The binder covers a patch of the bleomycin resistance protein where several beta strands meet their neighbouring loops, a surface that mixes nonpolar side chains, charged groups and exposed backbone. All structures and binding outcomes here are computed, and none is measured.

Target sequence: MGMSKVVPALPVRDIDTAVEIYVRAFGFTTRYTDPTFARLTRDDVEIHLWAADDDSWNTRSDPAAWPVCSGAETFLAGTASCRIAVDEINDLYAEMSRAGVLHPADAGRPVSTDWGTTEFAAVDTDGNLITFHTDEKSQHEPTTAGNGAP

Starting binder: PSYDERMALYREAREILVKRAERKGSERAKELIVLLDEYAELVRRYNGPDDFYKMYLIIRYVFILYR

In silico complex, binder last:
């Protein structure tokens, strides 16, 4: 396989404000930042934040004449989502709960989906959705299988 | 969006959840129905922007989960 990772681009209202939440609450490290863009990492995960231009896309007479970088800068802030695969999902859930970033739909715990993941959702201050998940087959090898079932 | 448009989104999300609860026995879908109905009642009673925003976040999440 030649592909190995993807880097989400998330639209935010204000780079400095969003970086603060991603560093403090989501535990990311800032690798680069300026008024229009931030590059953040945690473990093997990298995300990009782009200052969204909520007003200018509505008023541009010719948006096609102005080049885009990632496209996220042309979105309304808080309108994107990504999924992040994690190992210790219960520990991360506790961390995100303490940080106050859990989605309003929070169940008080990570939940099993009927397609084979355990997951929970968080939102940044702009409303971008981040779903943290683990694949139940790969993380929760059944103890009954290791417990002597041939 | 108008009040009627907001409630149409709520009804659409709710229908998805009911079908998932019935077809898959999803306990999570049942929990989400309760939560969504609670926020919808707050929207009906107060029509506040914060209540609608939280209902909208839940609606969007339902669409991501189950569409």
């Amino acid at each position: 396989m030649g592909m190995s990772k993807v880097v989400p681009a998330l639209p935010v209202r204000d780079i400095d404000t969003a970086v603060e939440i991603y560093v403090r609450a989501f535990g990311f490290t800032t690798r680069y930042t300026d008024p229009t863009f931030a590059r953040l990492t945690r473990d093997d995960v990298e995300i990009h934040l782009w200052a969204a231009d909520d007003d200018s896309w509505n008023t541009r007479s010719d948006p096609a004449a102005w080049p885009v970088c990632s496209g996220a800068e042309t979105f309304l802030a808080g309108t994107a989502s990504c999924r992040i695969a994690v190992d210790e999902i219960n520990d991360l859930y506790a961390e995100m709960s303490r940080a106050g970033v859990l989605h309003p739909a929070d169940a008080g715990r990570p939940v099993s989906t009927d397609w084979g993941t355990t997951e929970f959702a968080a939102v940044d201050t702009d409303g971008n959705l981040i779903t943290f998940h683990t694949d139940e087959k790969s993380q929760h090898e059944p103890t009954t299988a290791g417990n002597g079932a041939p | 969006p108008s009040y009627d448009e907001r409630m149409a989104l709520y009804r659409e999300a709710r229908e998805i959840l009911v079908k998932r609860a019935e077809r898959k026995g999803s306990e999570r879908a049942k929990e989400l129905i309760v939560l969504l109905d609670e926020y919808a009642e707050l929207v009906r009673r107060y029509n506040g922007p914060d209540d609608f925003y939280k209902m909208y976040l839940i609606i969007r999440y339902v669409f991501i989960l189950y569409r």

The binder is a 67-residue minibinder with three helices. At the start, helix 1 meets target Asp114, helix 2 lies against target Ala105, Arg109 and Val111, and helix 3 covers a stretch that includes target Pro104, Trp115 and Leu129. Each round alters the reference, meaning the best design so far, and is compared with it.

Round 1 predicted binding verdict, Arg20Lys + Arg28Ile + Glu31Tyr in the binder: greatly worsened. In the reference, Arg20 on helix 1 forms a salt bridge with target Asp114. On helix 2, Glu31 pairs with target Arg109, and Arg28 hydrogen-bonds to the backbone of target Ala105. The variant cannot be placed reliably on the target. Lost polar pairing is a plausible cause, but no single substitution can be blamed.

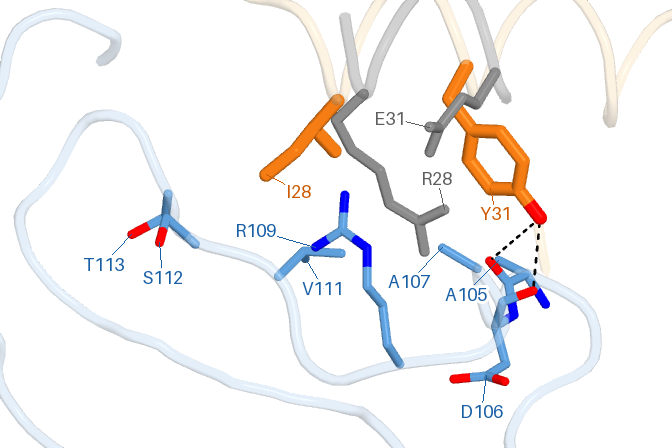
Arg28Ile and Glu31Tyr near target Ala105, Arg109 and Val111, with old side chains gray, new ones orange and target residues blue. Each close-up shows one of several predicted models, with close polar atoms joined by dashes; the text goes by what most predictions agree on, which may be fewer bonds.

In round 2, the sequence containing Tyr66Met is predicted to bind the target far more loosely. Tyr66, at the end of helix 3, rests against target Trp115, and the variant has no dependable bound model. A flexible methionine may be a poor replacement for a flat ring beside tryptophan.

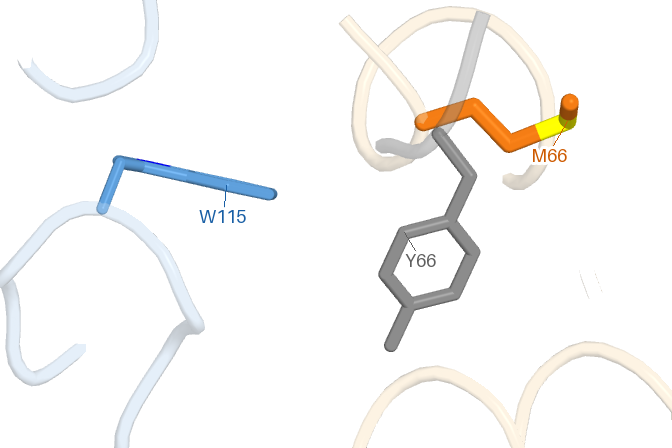
Tyr66Met beside target Trp115.

Round 3, Arg28Thr on the binder: predicted binding down against the reference. Arginine both bonds to the target's Ala105 backbone and leans on its Val111. The variant's placement is uncertain, but threonine is presumably too short to do both jobs.

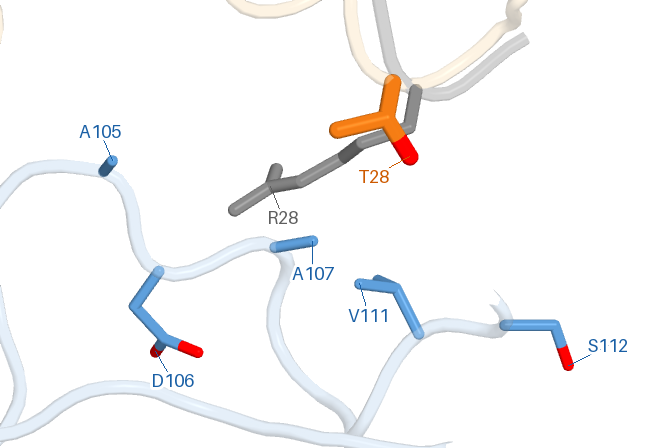
Arg28Thr near target Ala105, Ala107 and Val111.

In round 4, the Lys30Arg variant's predicted affinity rises far above the reference. Neither residue at this helix 2 position keeps a lasting contact with the target. Elsewhere, binder Arg60 gains a hydrogen bond to the backbone of target Thr79, so the benefit may be indirect, by a route the contacts do not reveal. Lys30Arg is carried forward.

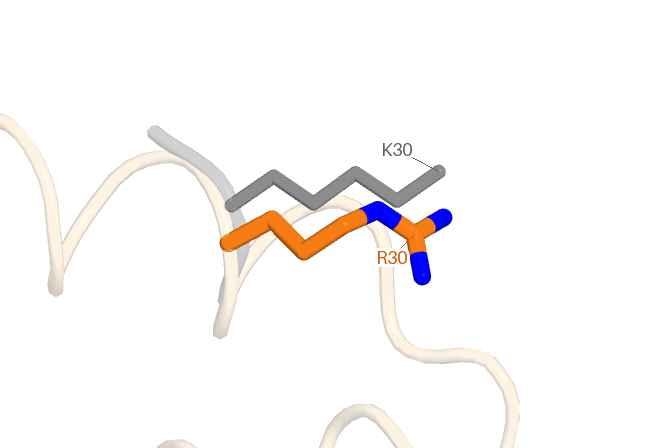
Lys30Arg, with no target residue close enough to draw.

In round 5, the Gly48Asp variant's computed affinity improves over the reference. This binder loop position has no persistent target contact before or after, so the contacts leave the gain unexplained. Gly48Asp joins Lys30Arg in the reference.

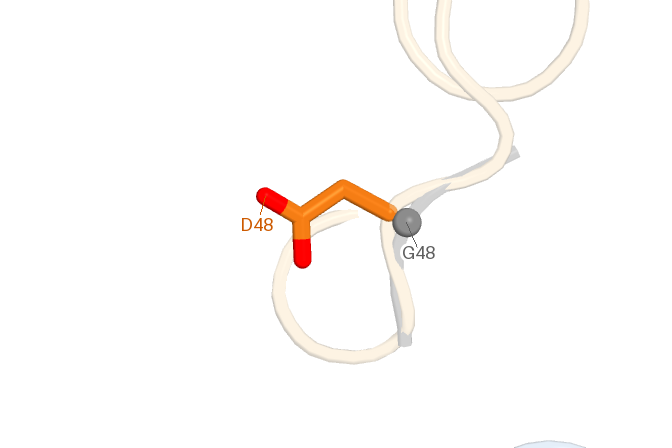
Gly48Asp, with the old binder laid onto the new pose and no target residue near enough to draw.

In round 6, the Lys24Asp + Ile58Tyr + Tyr61Leu form is predicted to perform far worse against the target than the reference. Binder Lys24 lies against target Asp114, Ile58 against target Pro104, and Tyr61 among target His103, Ala105, Ala121 and Leu129. No trustworthy complex emerges for the variant. Repulsion between aspartates, crowding at the proline and loss of the broad tyrosine ring could each contribute.

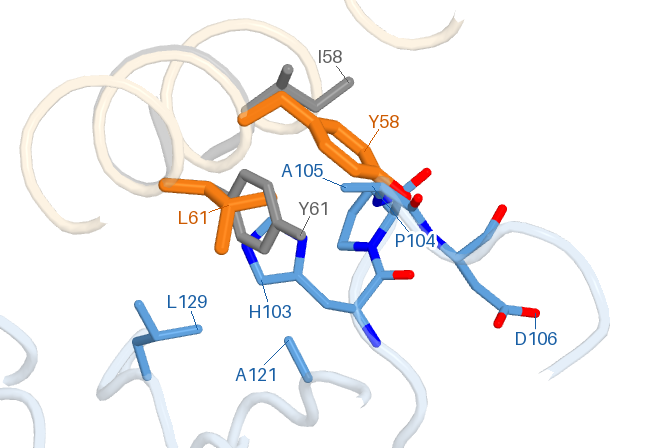
Tyr61Leu and Ile58Tyr laid onto the earlier design's pose, near target His103, Pro104, Ala105, Ala121 and Leu129.

Round 7 predicted binding verdict, Arg28Gln + Leu57Phe + Ile58Lys in the binder: sharply worsened. Leu57 contacts target Pro104 and Val123 while its backbone bonds to target His103, and Ile58 also touches that proline. The variant's binding position is unresolved. Added bulk and charge may disturb this nonpolar contact, but that cannot be separated from the loss of Arg28.

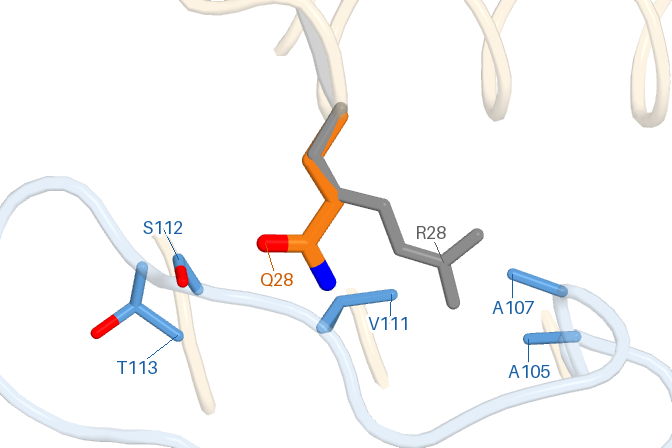
Arg28Gln laid onto the earlier design's pose, near target Ala105 and Val111.

In round 8, the sequence containing Leu65Lys is predicted to bind with about unchanged tightness. On helix 3, lysine preserves leucine's contact with target Trp115 and adds a salt bridge to target Glu119 and a hydrogen bond to target Thr131. It also approaches the positive charge of target Arg83, which may cancel those gains. The reference stays as it is.

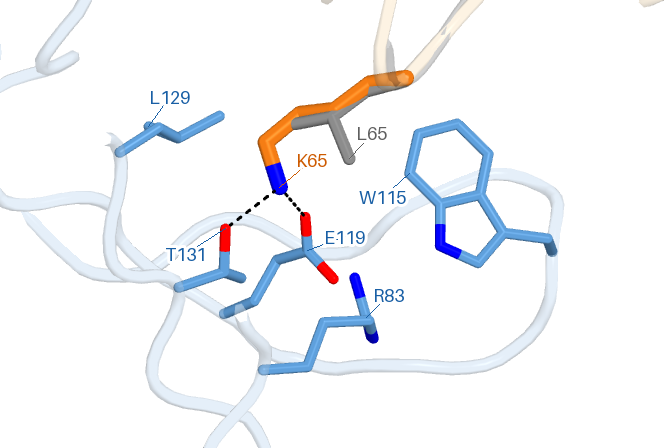
Leu65Lys among target Arg83, Trp115, Glu119 and Thr131.

Round 9, Ile64Leu on the binder: modelled binding down against the reference. Isoleucine sits against target Leu129, whereas leucine only grazes it and target Ser81. The binder shifts, its Leu57 leaves target Val123, and its Arg60 loses the bond to target Thr79. Since the two side chains are the same size, the position of the branch seems to matter.

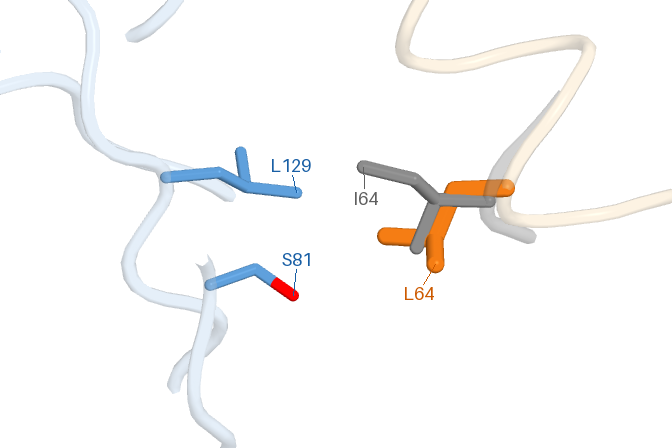
Ile64Leu beside target Ser81 and Leu129.

In round 10, the Ile58Thr variant's affinity is expected to stay roughly level with the reference. The smaller threonine gives up firm contact with target Pro104 and merely brushes that loop. Meanwhile, binder Tyr39 gains a hydrogen bond to the Pro104 backbone and binder Ile64 reaches target Ser81, perhaps in compensation. The reference is unchanged.

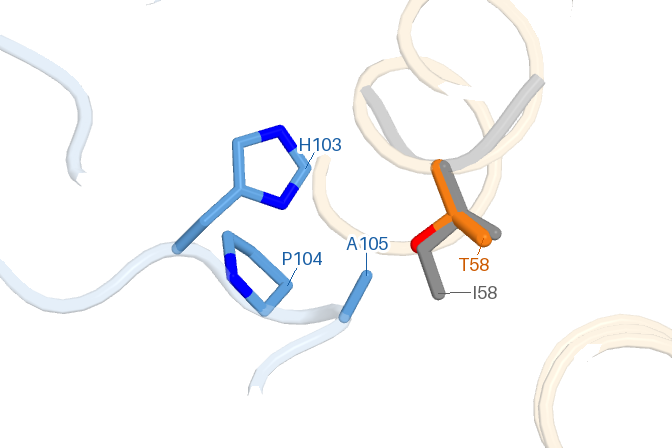
Ile58Thr beside target His103, Pro104 and Ala105.

In round 11, the Tyr56Val variant's computed affinity is on par with the reference. Neither side chain at this helix 3 position engages the target consistently. Binder Arg60 loses its bond to the backbone of target Gly127, apparently at little cost. The reference keeps Tyr56.

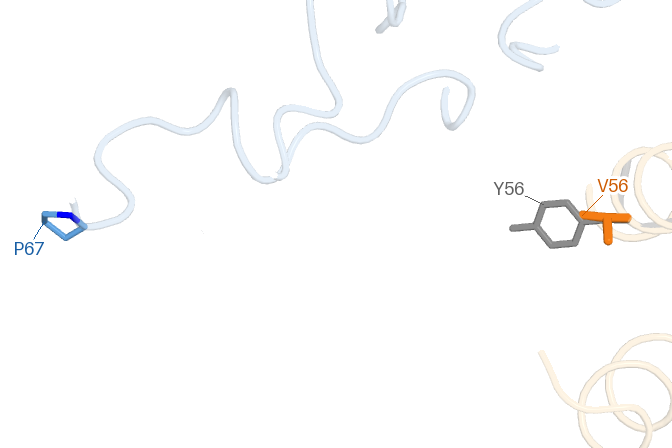
Tyr56Val with target Pro67.

In round 12, the Arg28Val form is predicted to perform much worse against the target than the reference. Valine still touches target Val111, but its side chain cannot hydrogen-bond to target Ala105. The binder moves, separating its Arg20 from target Trp115 and breaking the bond from its Arg60 to target Thr79. Together with Arg28Thr, this suggests that the position needs a hydrogen-bond donor with a long reach.

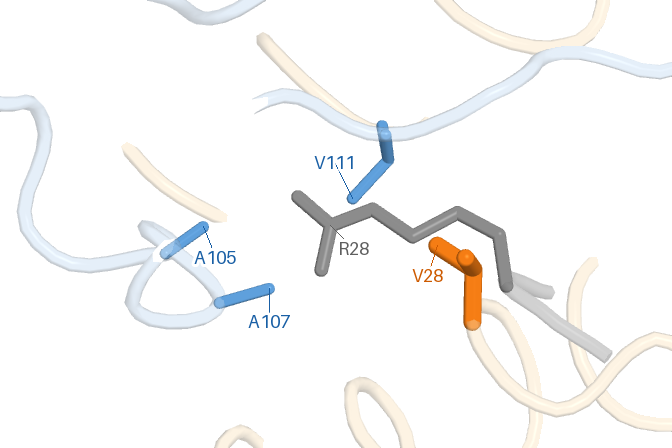
Arg28Val near target Ala105, Ala107 and Val111.

Round 13 predicted binding verdict, Tyr66Gly in the binder: greatly worsened. Glycine leaves no side chain to meet target Trp115 and may also loosen the helix end, and no convincing bound arrangement appears. Because helix-friendly methionine also fares badly, the missing aromatic ring is the likelier shared cause.

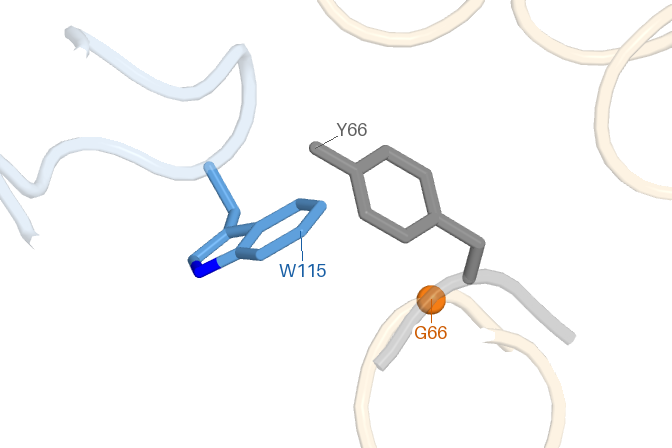
Tyr66Gly beside target Trp115.

In round 14, the sequence containing Lys54Tyr is predicted to bind the target more loosely. Both side chains reach target Pro104 from helix 3. Binder Ile64 gains contact with target Ser81, but binder Arg28 and Leu57 come away from target Val111 and Val123, respectively. The bulkier ring may be accommodated at the expense of the fit elsewhere.

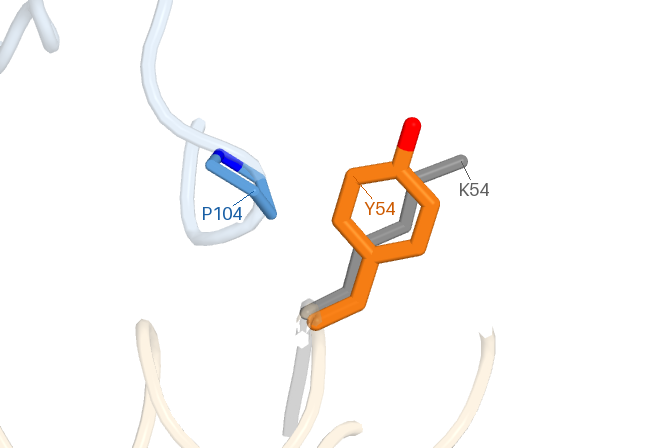
Lys54Tyr beside target Pro104.

Round 15, Leu35Val on the binder: predicted binding down against the reference. Leucine extends from helix 2 to target Ala105, while the shorter valine only skims target Pro104. The binder shifts, and its Arg60 again loses the bond to target Thr79. Leucine's extra length probably helps seat the helix against this loop.

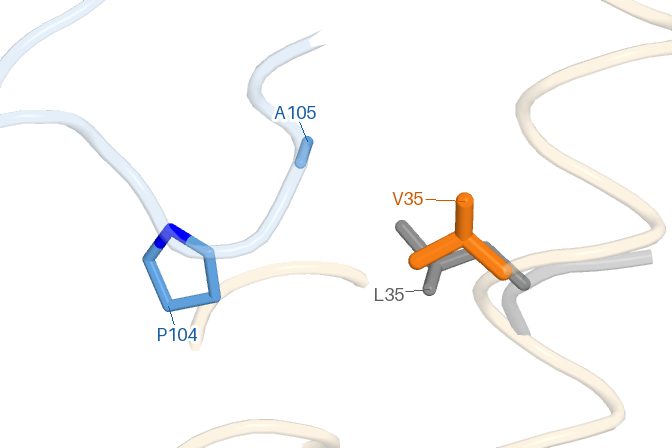
Leu35Val near target Pro104 and Ala105.

In round 16, the Pro1Met + Ile58Thr + Leu65Lys variant's affinity is expected to rise above the reference. Binder position 1 has no lasting target contact in either form. Lys65 again engages target Trp115, Glu119 and Thr131, still close to Arg83. Thr58 touches the target only lightly, while binder Tyr39 now both rests on target Pro104 and bonds to its backbone. Binder Leu57 loses its backbone bond to target His103. Ile58Thr and Leu65Lys are each about neutral alone and Pro1Met is untested alone, so the gain can only be assigned to the set. All three are kept.

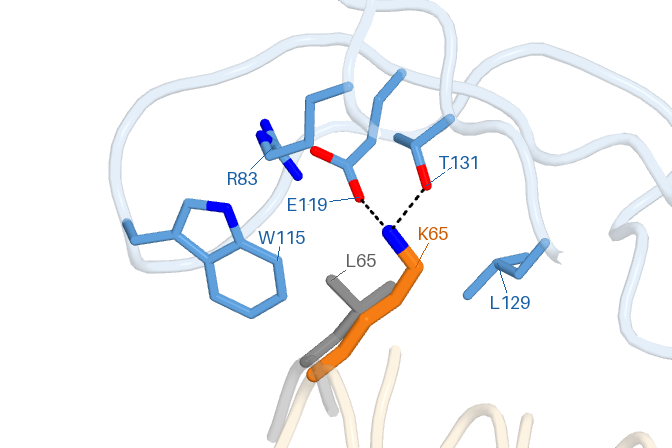
Leu65Lys among target Arg83, Trp115, Glu119, Leu129 and Thr131.

The best design overall carries Pro1Met + Lys30Arg + Gly48Asp + Ile58Thr + Leu65Lys. It is predicted to bind far better than the start, and its interface is modelled with confidence.

Final binder: MSYDERMALYREAREILVKRAERKGSERARELIVLLDEYAELVRRYNDPDDFYKMYLTIRYVFIKYR

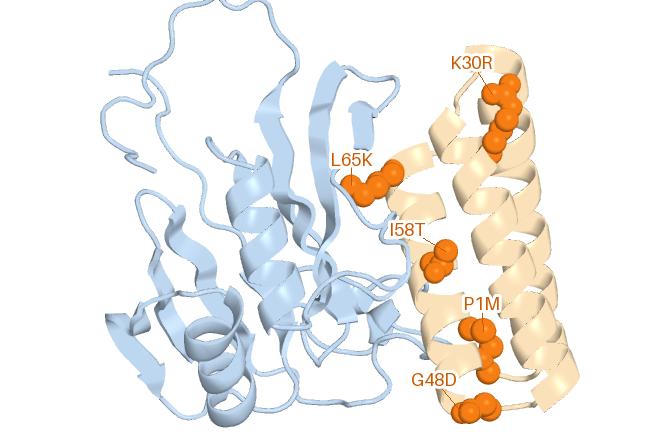
The whole final complex, with the target pale blue, the binder pale orange and side chains that differ from the start as orange spheres.

The predictions favor a binder that fits closely around the target's Pro104 and Ala105 while also covering its Trp115 and Leu129. Single substitutions give the clearest support to a long hydrogen-bond donor at binder Arg28 and an aromatic ring at Tyr66, followed by the reach of Leu35, the branching of Ile64 and the slender chain of Lys54. The binder's charged Arg20, Lys24 and Glu31, along with Leu57 and Tyr61, also line the interface, though they are tested only in groups.

Away from the contacts, the predictions prefer arginine at binder position 30 and aspartate at 48. Positions 56, 58 and 65 tolerate the single substitutions tried, and Thr58 with Lys65 is favored in the company of Met1. The changes to avoid are short side chains at 28 or 35, loss of the ring at 66, leucine at 64 and tyrosine at 54.